The target is a Spo0E family aspartyl-phosphate phosphatase from a Bacillota bacterium: MPNMAANMLLQEMEGLRRELDRILEANPELLGSQQVYALSARLDNLITCYMRFMAKSPDKTLVITEHQAP

The starting design is a 78-residue minibinder: MKKITVKEIIDLFKEDFDSEEEYEEAVERVAYDLDDEPVEEFEDTELSENQVIALYIFFWNYIFLGKFKKEFLKKLAQ

The predicted pose of the binder on its target:
């Protein structure tokens, strides 16, 4: 549960961040638009879910696969 | 294992906030969402790589929402 769900949340968060960055880079005037705001609000919800999930259950993937080179 | 702490991530974004008050509000939200703990102890928390990524995205997005509010007010002034 935690490993697969957490990785999916993180991937979606990264995807939305990149999408927002791409849109605003190409179209800075869209910053005040509802479409950009909606993406940011969705990103905010994902971030909140991820942080609360990881706080209550410290990253379980750290025990096995997160021991990458420091 | 003192690679990256919450404070180190927070400090990357401090100058990007419009005010110290908005910065402090963002920090308080992270502390509340991550640990349910007092902010002072929270800043020394060491982060995993995944947590570093999540926290970076949080502050990036939080600053964006502040920019949205500013840009919206400019459009009303037109």
């Amino acid at each position: 549960m935690p490993n697969m769900a957490a990785n999916m949340l993180l991937q979606e968060m990264e995807g939305l961040r990149r999408e927002l960055d791409r849109i605003l880079e190409a179209n800075p005037e869209l910053l005040g638009s509802q479409q950009v705001y909606a993406l940011s609000a969705r990103l905010d919800n994902l971030i909140t879910c991820y942080m609360r999930f990881m706080a209550k259950s410290p990253d379980k993937t750290l025990v096995i696969t997160e021991h990458q080179a420091p | 294992m003192k690679k990256i702490t919450v404070k180190e991530i927070i400090d990357l974004f401090k100058e990007d906030f419009d005010s110290e008050e908005e910065y402090e509000e963002a920090v308080e939200r992270v502390a509340y969402d991550l640990d349910d703990e007092p902010v002072e102890e929270f800043e020394d928390t060491e982060l995993s790589e995944n947590q570093v990524i999540a926290l970076y995205i949080f502050f990036w997005n939080y600053i964006f929402l502040g920019k949205f509010k500013k840009e919206f007010l400019k459009k009303l002034a037109q």

The site is a helical surface with nonpolar residues, including Leu20, Leu24, Leu43, Ile47 and Met51, among charged ones such as Arg17, Asp44 and Arg52. The binder's third helix supplies most contacts, and its second adds salt bridges. All structures and binding effects here come from a prediction model, not from laboratory measurement. Each variant mutates the parent sequence, meaning the best binder so far.

Phe58Tyr and Phe64Gly alter two third-helix rings, the first lying against target Ile47 and Met51, the second against Leu24, Leu31, Val36 and Ser40. Predicted affinity falls, and the binder cannot be placed reliably. Glycine probably costs both packing and helix stability, though the new hydroxyl may contribute.

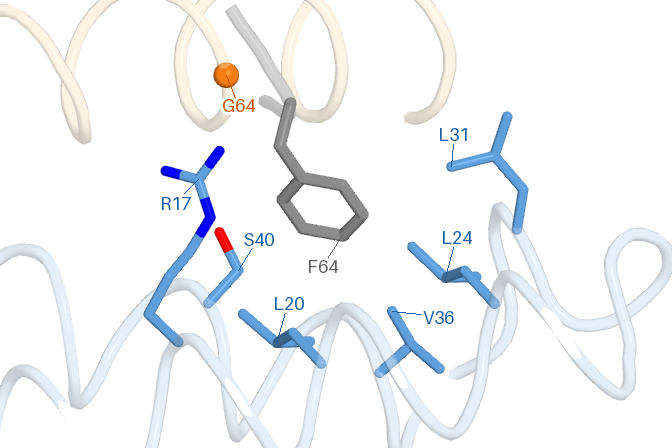
Phe64Gly, with the old side chain gray, the new residue orange, and target residues including Leu24, Leu31 and Val36 blue. Only one of the repeated predictions is pictured each time, with dashes for its possible hydrogen bonds; the text follows the consensus of the predictions, so the two can differ.

Asp33Arg reverses a second-helix charge paired with target Arg52, while Asn61Ile replaces a third-helix amide hydrogen-bonded to target Ser40. The result is a fall in predicted affinity. No dependable pose emerges, so repulsion between the arginines and lost hydrogen bonds are only plausible causes.

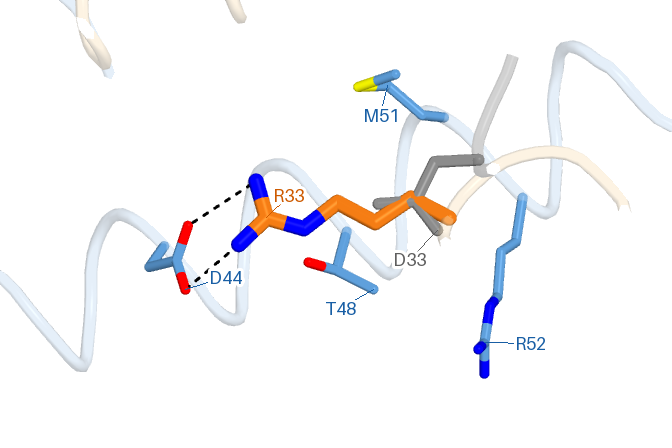
Asp33Arg beside target Asp44, Thr48, Met51 and Arg52.

Asn61Ala removes that same amide, and Phe64Tyr adds a hydroxyl to the ring beside target Leu24 and Leu31. Predicted affinity holds about level. The binder shifts, leaving Tyr64 without a steady partner and breaking the second helix's salt bridges. New packing, including binder Tyr56 against target Arg17, may compensate.

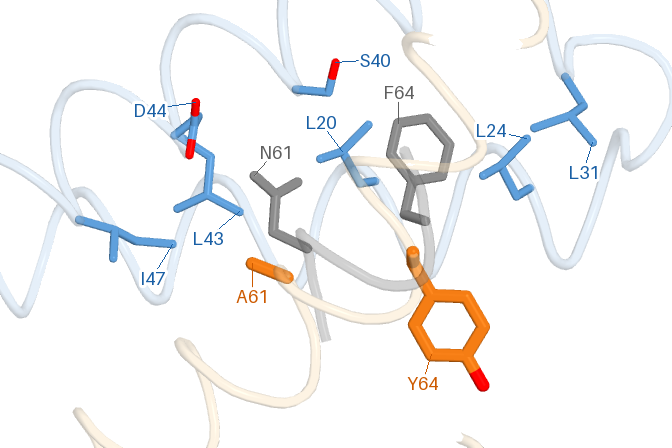
Asn61Ala and Phe64Tyr with target Leu24, Leu31, Ser40 and Ile47.

Ile53Asn and Leu55Thr make two third-helix residues polar: Ile53 touches target Leu10 and Glu14, and Leu55 touches target Met51. There is little change in predicted affinity. In an altered pose, Thr55 only grazes Met51, but Asn53 hydrogen-bonds to target Tyr50, perhaps offsetting lost packing.

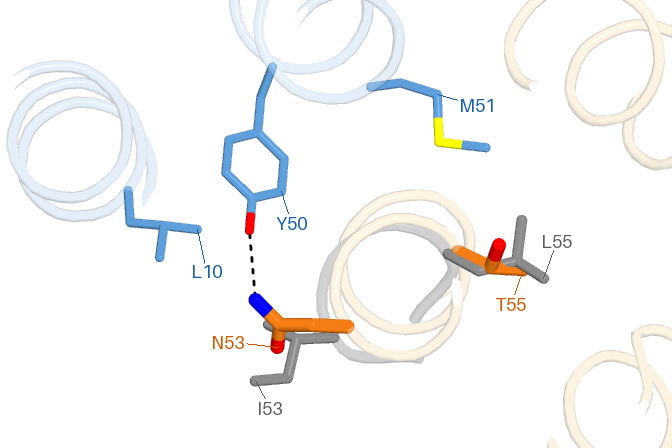
Ile53Asn and Leu55Thr near target Leu10, Tyr50 and Met51, with the old binder overlaid on the new pose.

Still in the starting design, Asp33Leu replaces the partner of target Arg52, and Phe68Ile replaces a third-helix ring touching target Leu31, Gly32 and Tyr37. Predicted affinity rises, and this becomes the parent sequence. Leu33 rests on target Thr48, Met51 and Arg52, and Ile68 on target Val36 and Tyr37. Nonpolar packing may outweigh the salt bridge, but neither mutation can be credited alone.

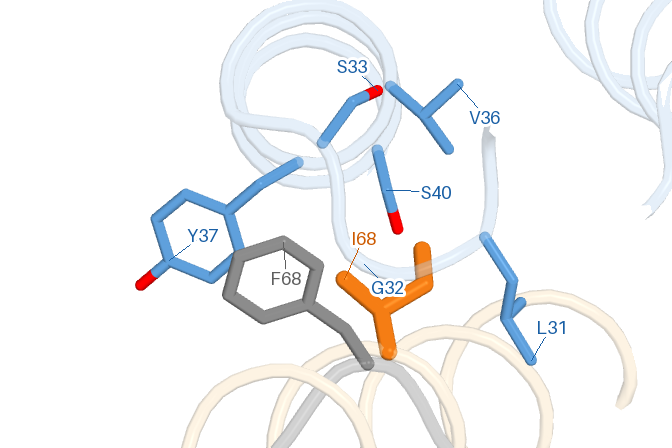
Phe68Ile among target Leu31, Gly32, Val36 and Tyr37.

Glu43Leu changes a loop residue with no steady target contact, and Asn61Leu changes the amide bonded to target Ser40. Predicted affinity falls. Leu61 meets target Ser40, Leu43, Asp44 and Ile47, but the hydrogen bonds vanish and binder Ile57 and Phe64 each lose some packing. Since the alanine variant is tolerated, leucine's shape may matter more than the missing bonds.

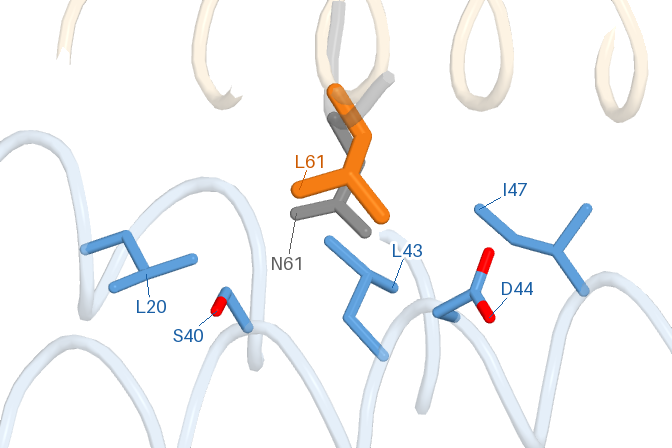
Asn61Leu with target Ser40, Leu43, Asp44 and Ile47.

Asn61Asp puts a charge on the residue facing target Ser40, while Phe64Ser shrinks the one now covering target Leu20, Leu24 and Leu31. Predicted affinity falls sharply, with no trustworthy pose. Burying a carboxylate and uncovering a leucine patch could both be costly.

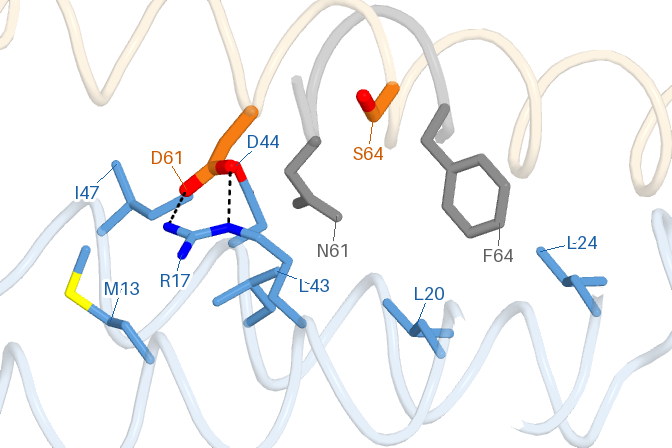
Asn61Asp and Phe64Ser near target Leu20, Leu24, Leu43 and Asp44.

Phe64Leu changes the ring over that patch, and Leu65Ile changes its neighbour, which touches target Tyr37 and Ser40. The pair raises predicted affinity and is carried forward. Leu64 keeps target Leu20 and Leu24, Ile65 lies against target Asp44, and binder Lys67 picks up target Leu31. A smaller, still nonpolar residue at 64 may fit better, though Ile65 could also be responsible.

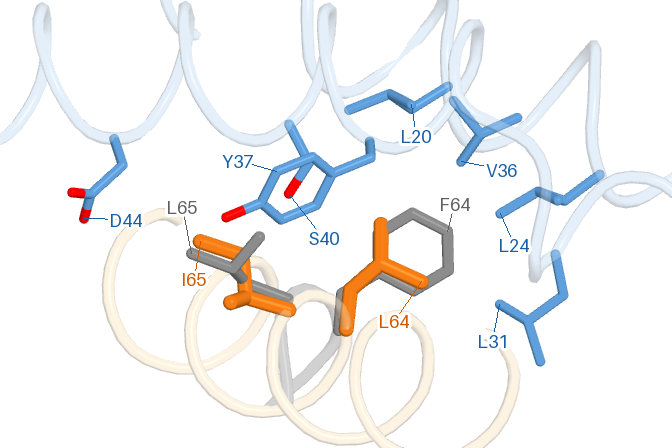
Phe64Leu and Leu65Ile with target Leu20, Leu24, Tyr37 and Asp44.

Leu33Arg replaces a contact with target Thr48 and Met51; Ile57Phe enlarges a third-helix residue nestled among target Met13, Glu14, Arg17, Leu43 and Ile47. Here predicted affinity falls. The binder moves, bringing Phe57 onto target Leu10, while Arg33 sits near target Arg52. Charge repulsion and an oversized ring are both likely liabilities.

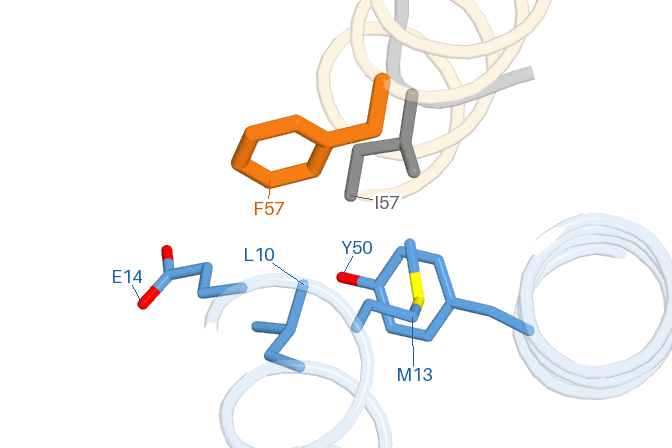
Ile57Phe near target Leu10, Met13 and Glu14, with the old binder superposed on the new pose.

Leu34Phe enlarges a second-helix contact with target Met51, and Ile68Tyr enlarges one with target Leu31, Val36 and Tyr37. This variant lowers predicted affinity. Phe34 keeps Met51, while Tyr68 touches target Gly32 and Tyr37 and hydrogen-bonds to Gln34. That bond may not repay the nonpolar packing given up.

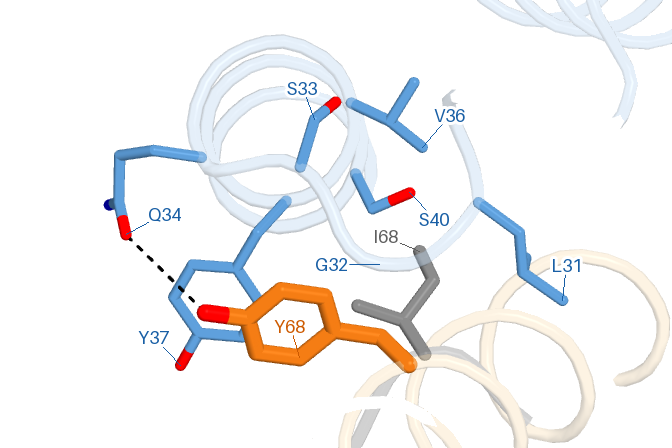
Ile68Tyr beside target Gly32, Gln34, Val36 and Tyr37.

Ile65Gly removes the side chain lying on target Asp44, and Glu71Lys reverses a third-helix charge beside target Leu31 and Gly32. Predicted affinity falls. Lys71 retains both contacts, whereas Gly65 merely brushes target Ser40, suggesting that lost packing or a less stable helix is the cause.

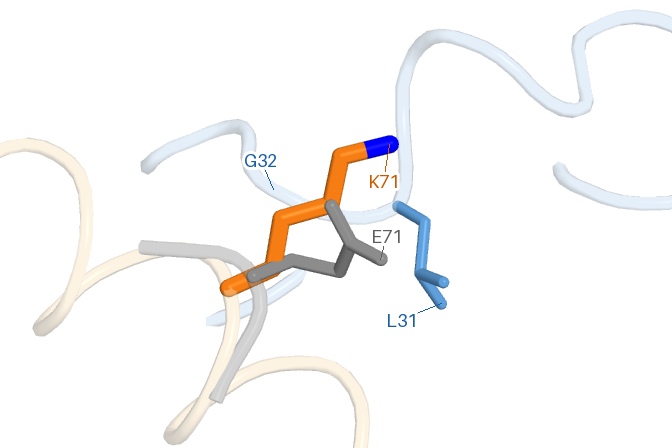
Glu71Lys next to target Leu31 and Gly32.

Asp35Ala alters a loop residue without a regular target partner, and Ala54Arg lengthens a third-helix residue touching target Tyr50. Predicted affinity is essentially unchanged, so the parent sequence stays. Arg54 also reaches target Met54, but the binder shifts and sheds contacts with target Leu10 and Met13, possibly an even trade.

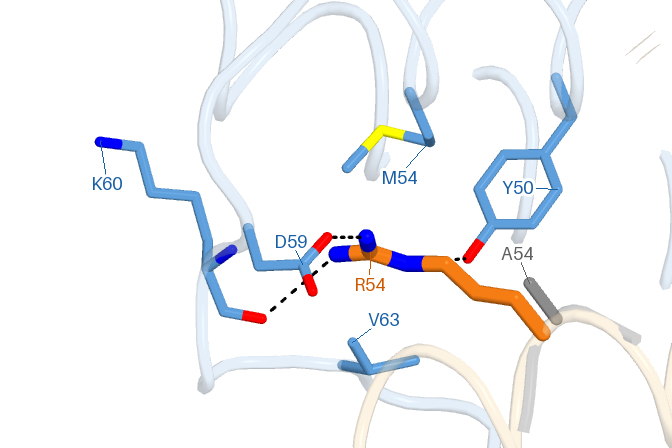
Ala54Arg near target Tyr50, Met54 and Asp59, with the old binder overlaid on the new pose.

Phe42Leu trims a loop residue with no lasting target contact, and Phe58Leu trims the ring on target Ile47. Predicted affinity scarcely moves, and neither is kept. Leu58 still meets Ile47, so this contact seems not to require an aromatic ring.

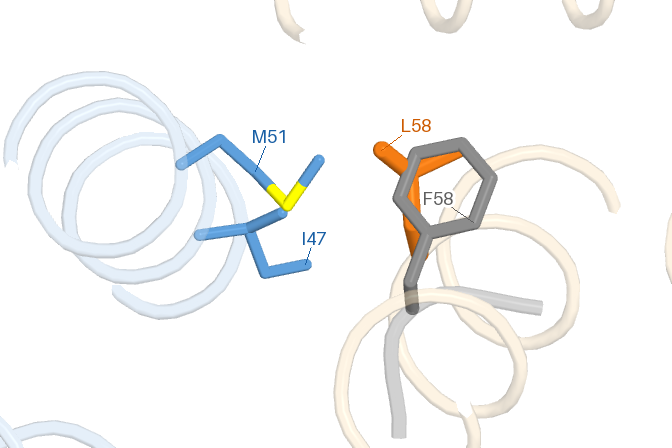
Phe58Leu with target Ile47 and Met51.

Val39Pro changes another loop residue outside the interface, while Leu64Phe restores the ring where leucine touches target Leu20 and Leu24. A steep fall in predicted affinity follows. Phe64 hardly reaches Leu24, and binder Leu34 loses target Met51. Earlier parent sequences accommodate Phe64, so the ring alone is a doubtful explanation; proline may distort the loop.

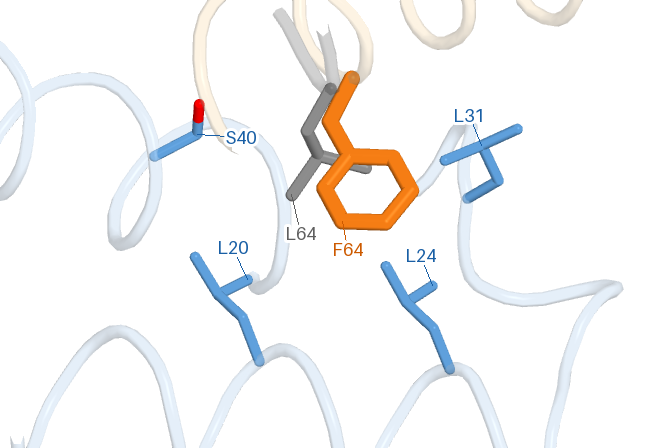
Leu64Phe among target Leu20, Leu24, Leu31 and Ser40.

Leu34Phe, at the contact with target Met51, is now paired with Trp60Glu, which replaces a third-helix ring lying on target Arg17, Leu20 and Asp21. Predicted affinity rises, giving a new parent sequence. Phe34 spans target Met51 and Ala55, and Glu60 makes a backbone hydrogen bond with target Arg17. The binder shifts away from target Leu10, its Asn50 meeting target Met54 and its Gln51 bonding to the backbone of target Ala55. Because Phe34 also appears in a losing variant, the gain may depend on this repositioning.

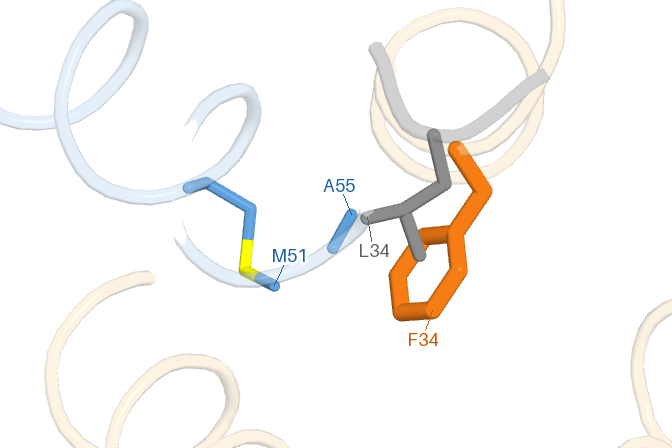
Leu34Phe beside target Met51 and Ala55, with the old binder superposed on the new pose.

Arg29Glu reverses a second-helix charge that bridges to target Asp44 and hydrogen-bonds to Thr48, while Asn50Asp charges the residue touching target Met54. Predicted affinity stays about the same, and the parent sequence is retained. Glu29 sits near the like-charged Asp44, but Asp50 gains a salt bridge to target Lys60, so the effects may cancel.

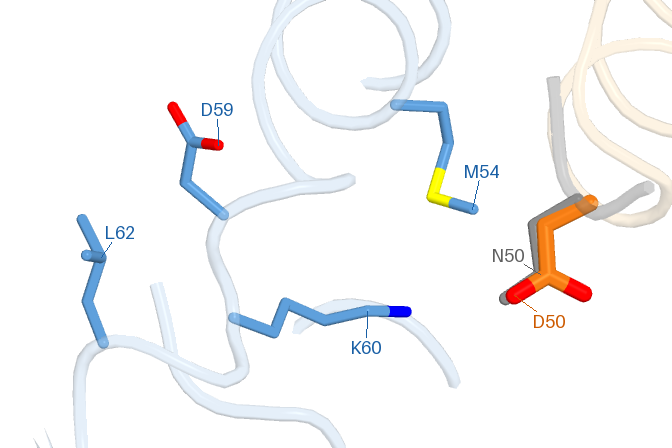
Asn50Asp with target Met54, Asp59 and Lys60.

Leu33Asn makes the residue on target Thr48, Met51 and Arg52 polar, and Ile68Val shortens the one on target Leu20, Val36, Tyr37 and Ser40. Predicted affinity falls. Asn33 keeps its neighbours and adds a hydrogen bond to Arg52, while Val68 no longer reaches Leu20. Less buried nonpolar surface at either position could explain the loss.

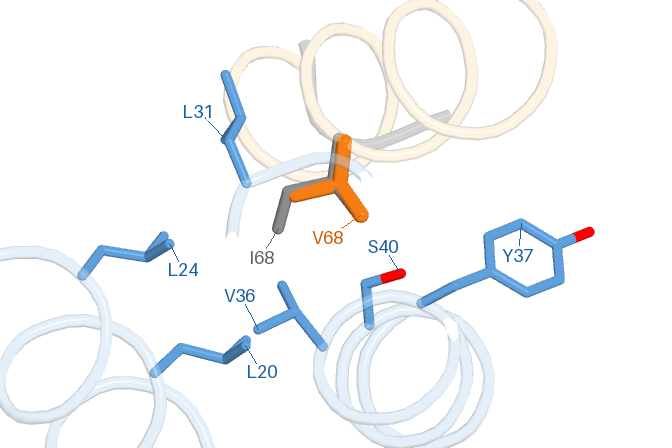
Ile68Val among target Leu20, Val36, Tyr37 and Ser40.

The best design, with predicted affinity far above the start, carries Asp33Leu, Leu34Phe, Trp60Glu, Phe64Leu, Leu65Ile and Phe68Ile: MKKITVKEIIDLFKEDFDSEEEYEEAVERVAYLFDDEPVEEFEDTELSENQVIALYIFFENYILIGKIKKEFLKKLAQ

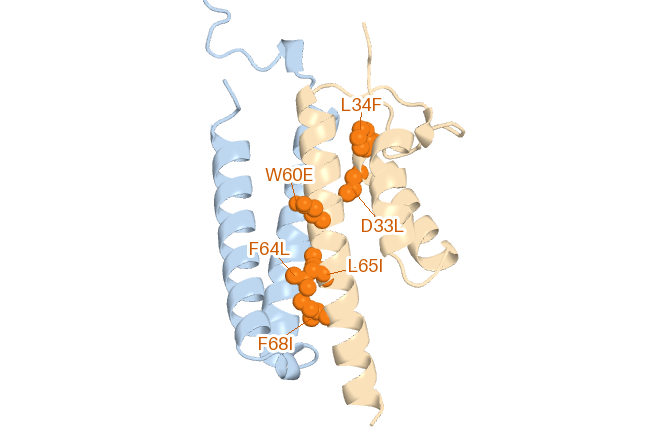
The final complex, with the target pale blue, the binder pale orange, and side chains that differ from the start as orange spheres.

The predictions favor a binder helix that presents medium-sized aliphatic side chains: Leu64 against target Arg17 and Leu20, Ile65 against target Leu43, Asp44 and Ile47, and Ile68 against target Leu20, Val36 and Tyr37. They also favor nonpolar cover for target Met51, supplied by binder Leu33, Phe34, Ala54, Leu55 and Phe58, with leucine apparently acceptable at 58. Among polar residues, binder Asn61 is worth keeping, and in the final pose it bonds to target Arg17. Binder Arg29 complements target Asp44, although that bridge seems dispensable, and position 60 needs no large ring.

The choices to avoid are those that accompany falls in predicted affinity: arginine or asparagine at 33, phenylalanine at 57, leucine, isoleucine or aspartate at 61, glycine or serine at 64, glycine at 65, tyrosine or valine at 68, and proline at 39 alongside a restored Phe64. Since the mutations come in pairs, each individual preference is an inference. Overall, the predictions favor well-fitted nonpolar packing over an extra hydrogen bond gained at its expense.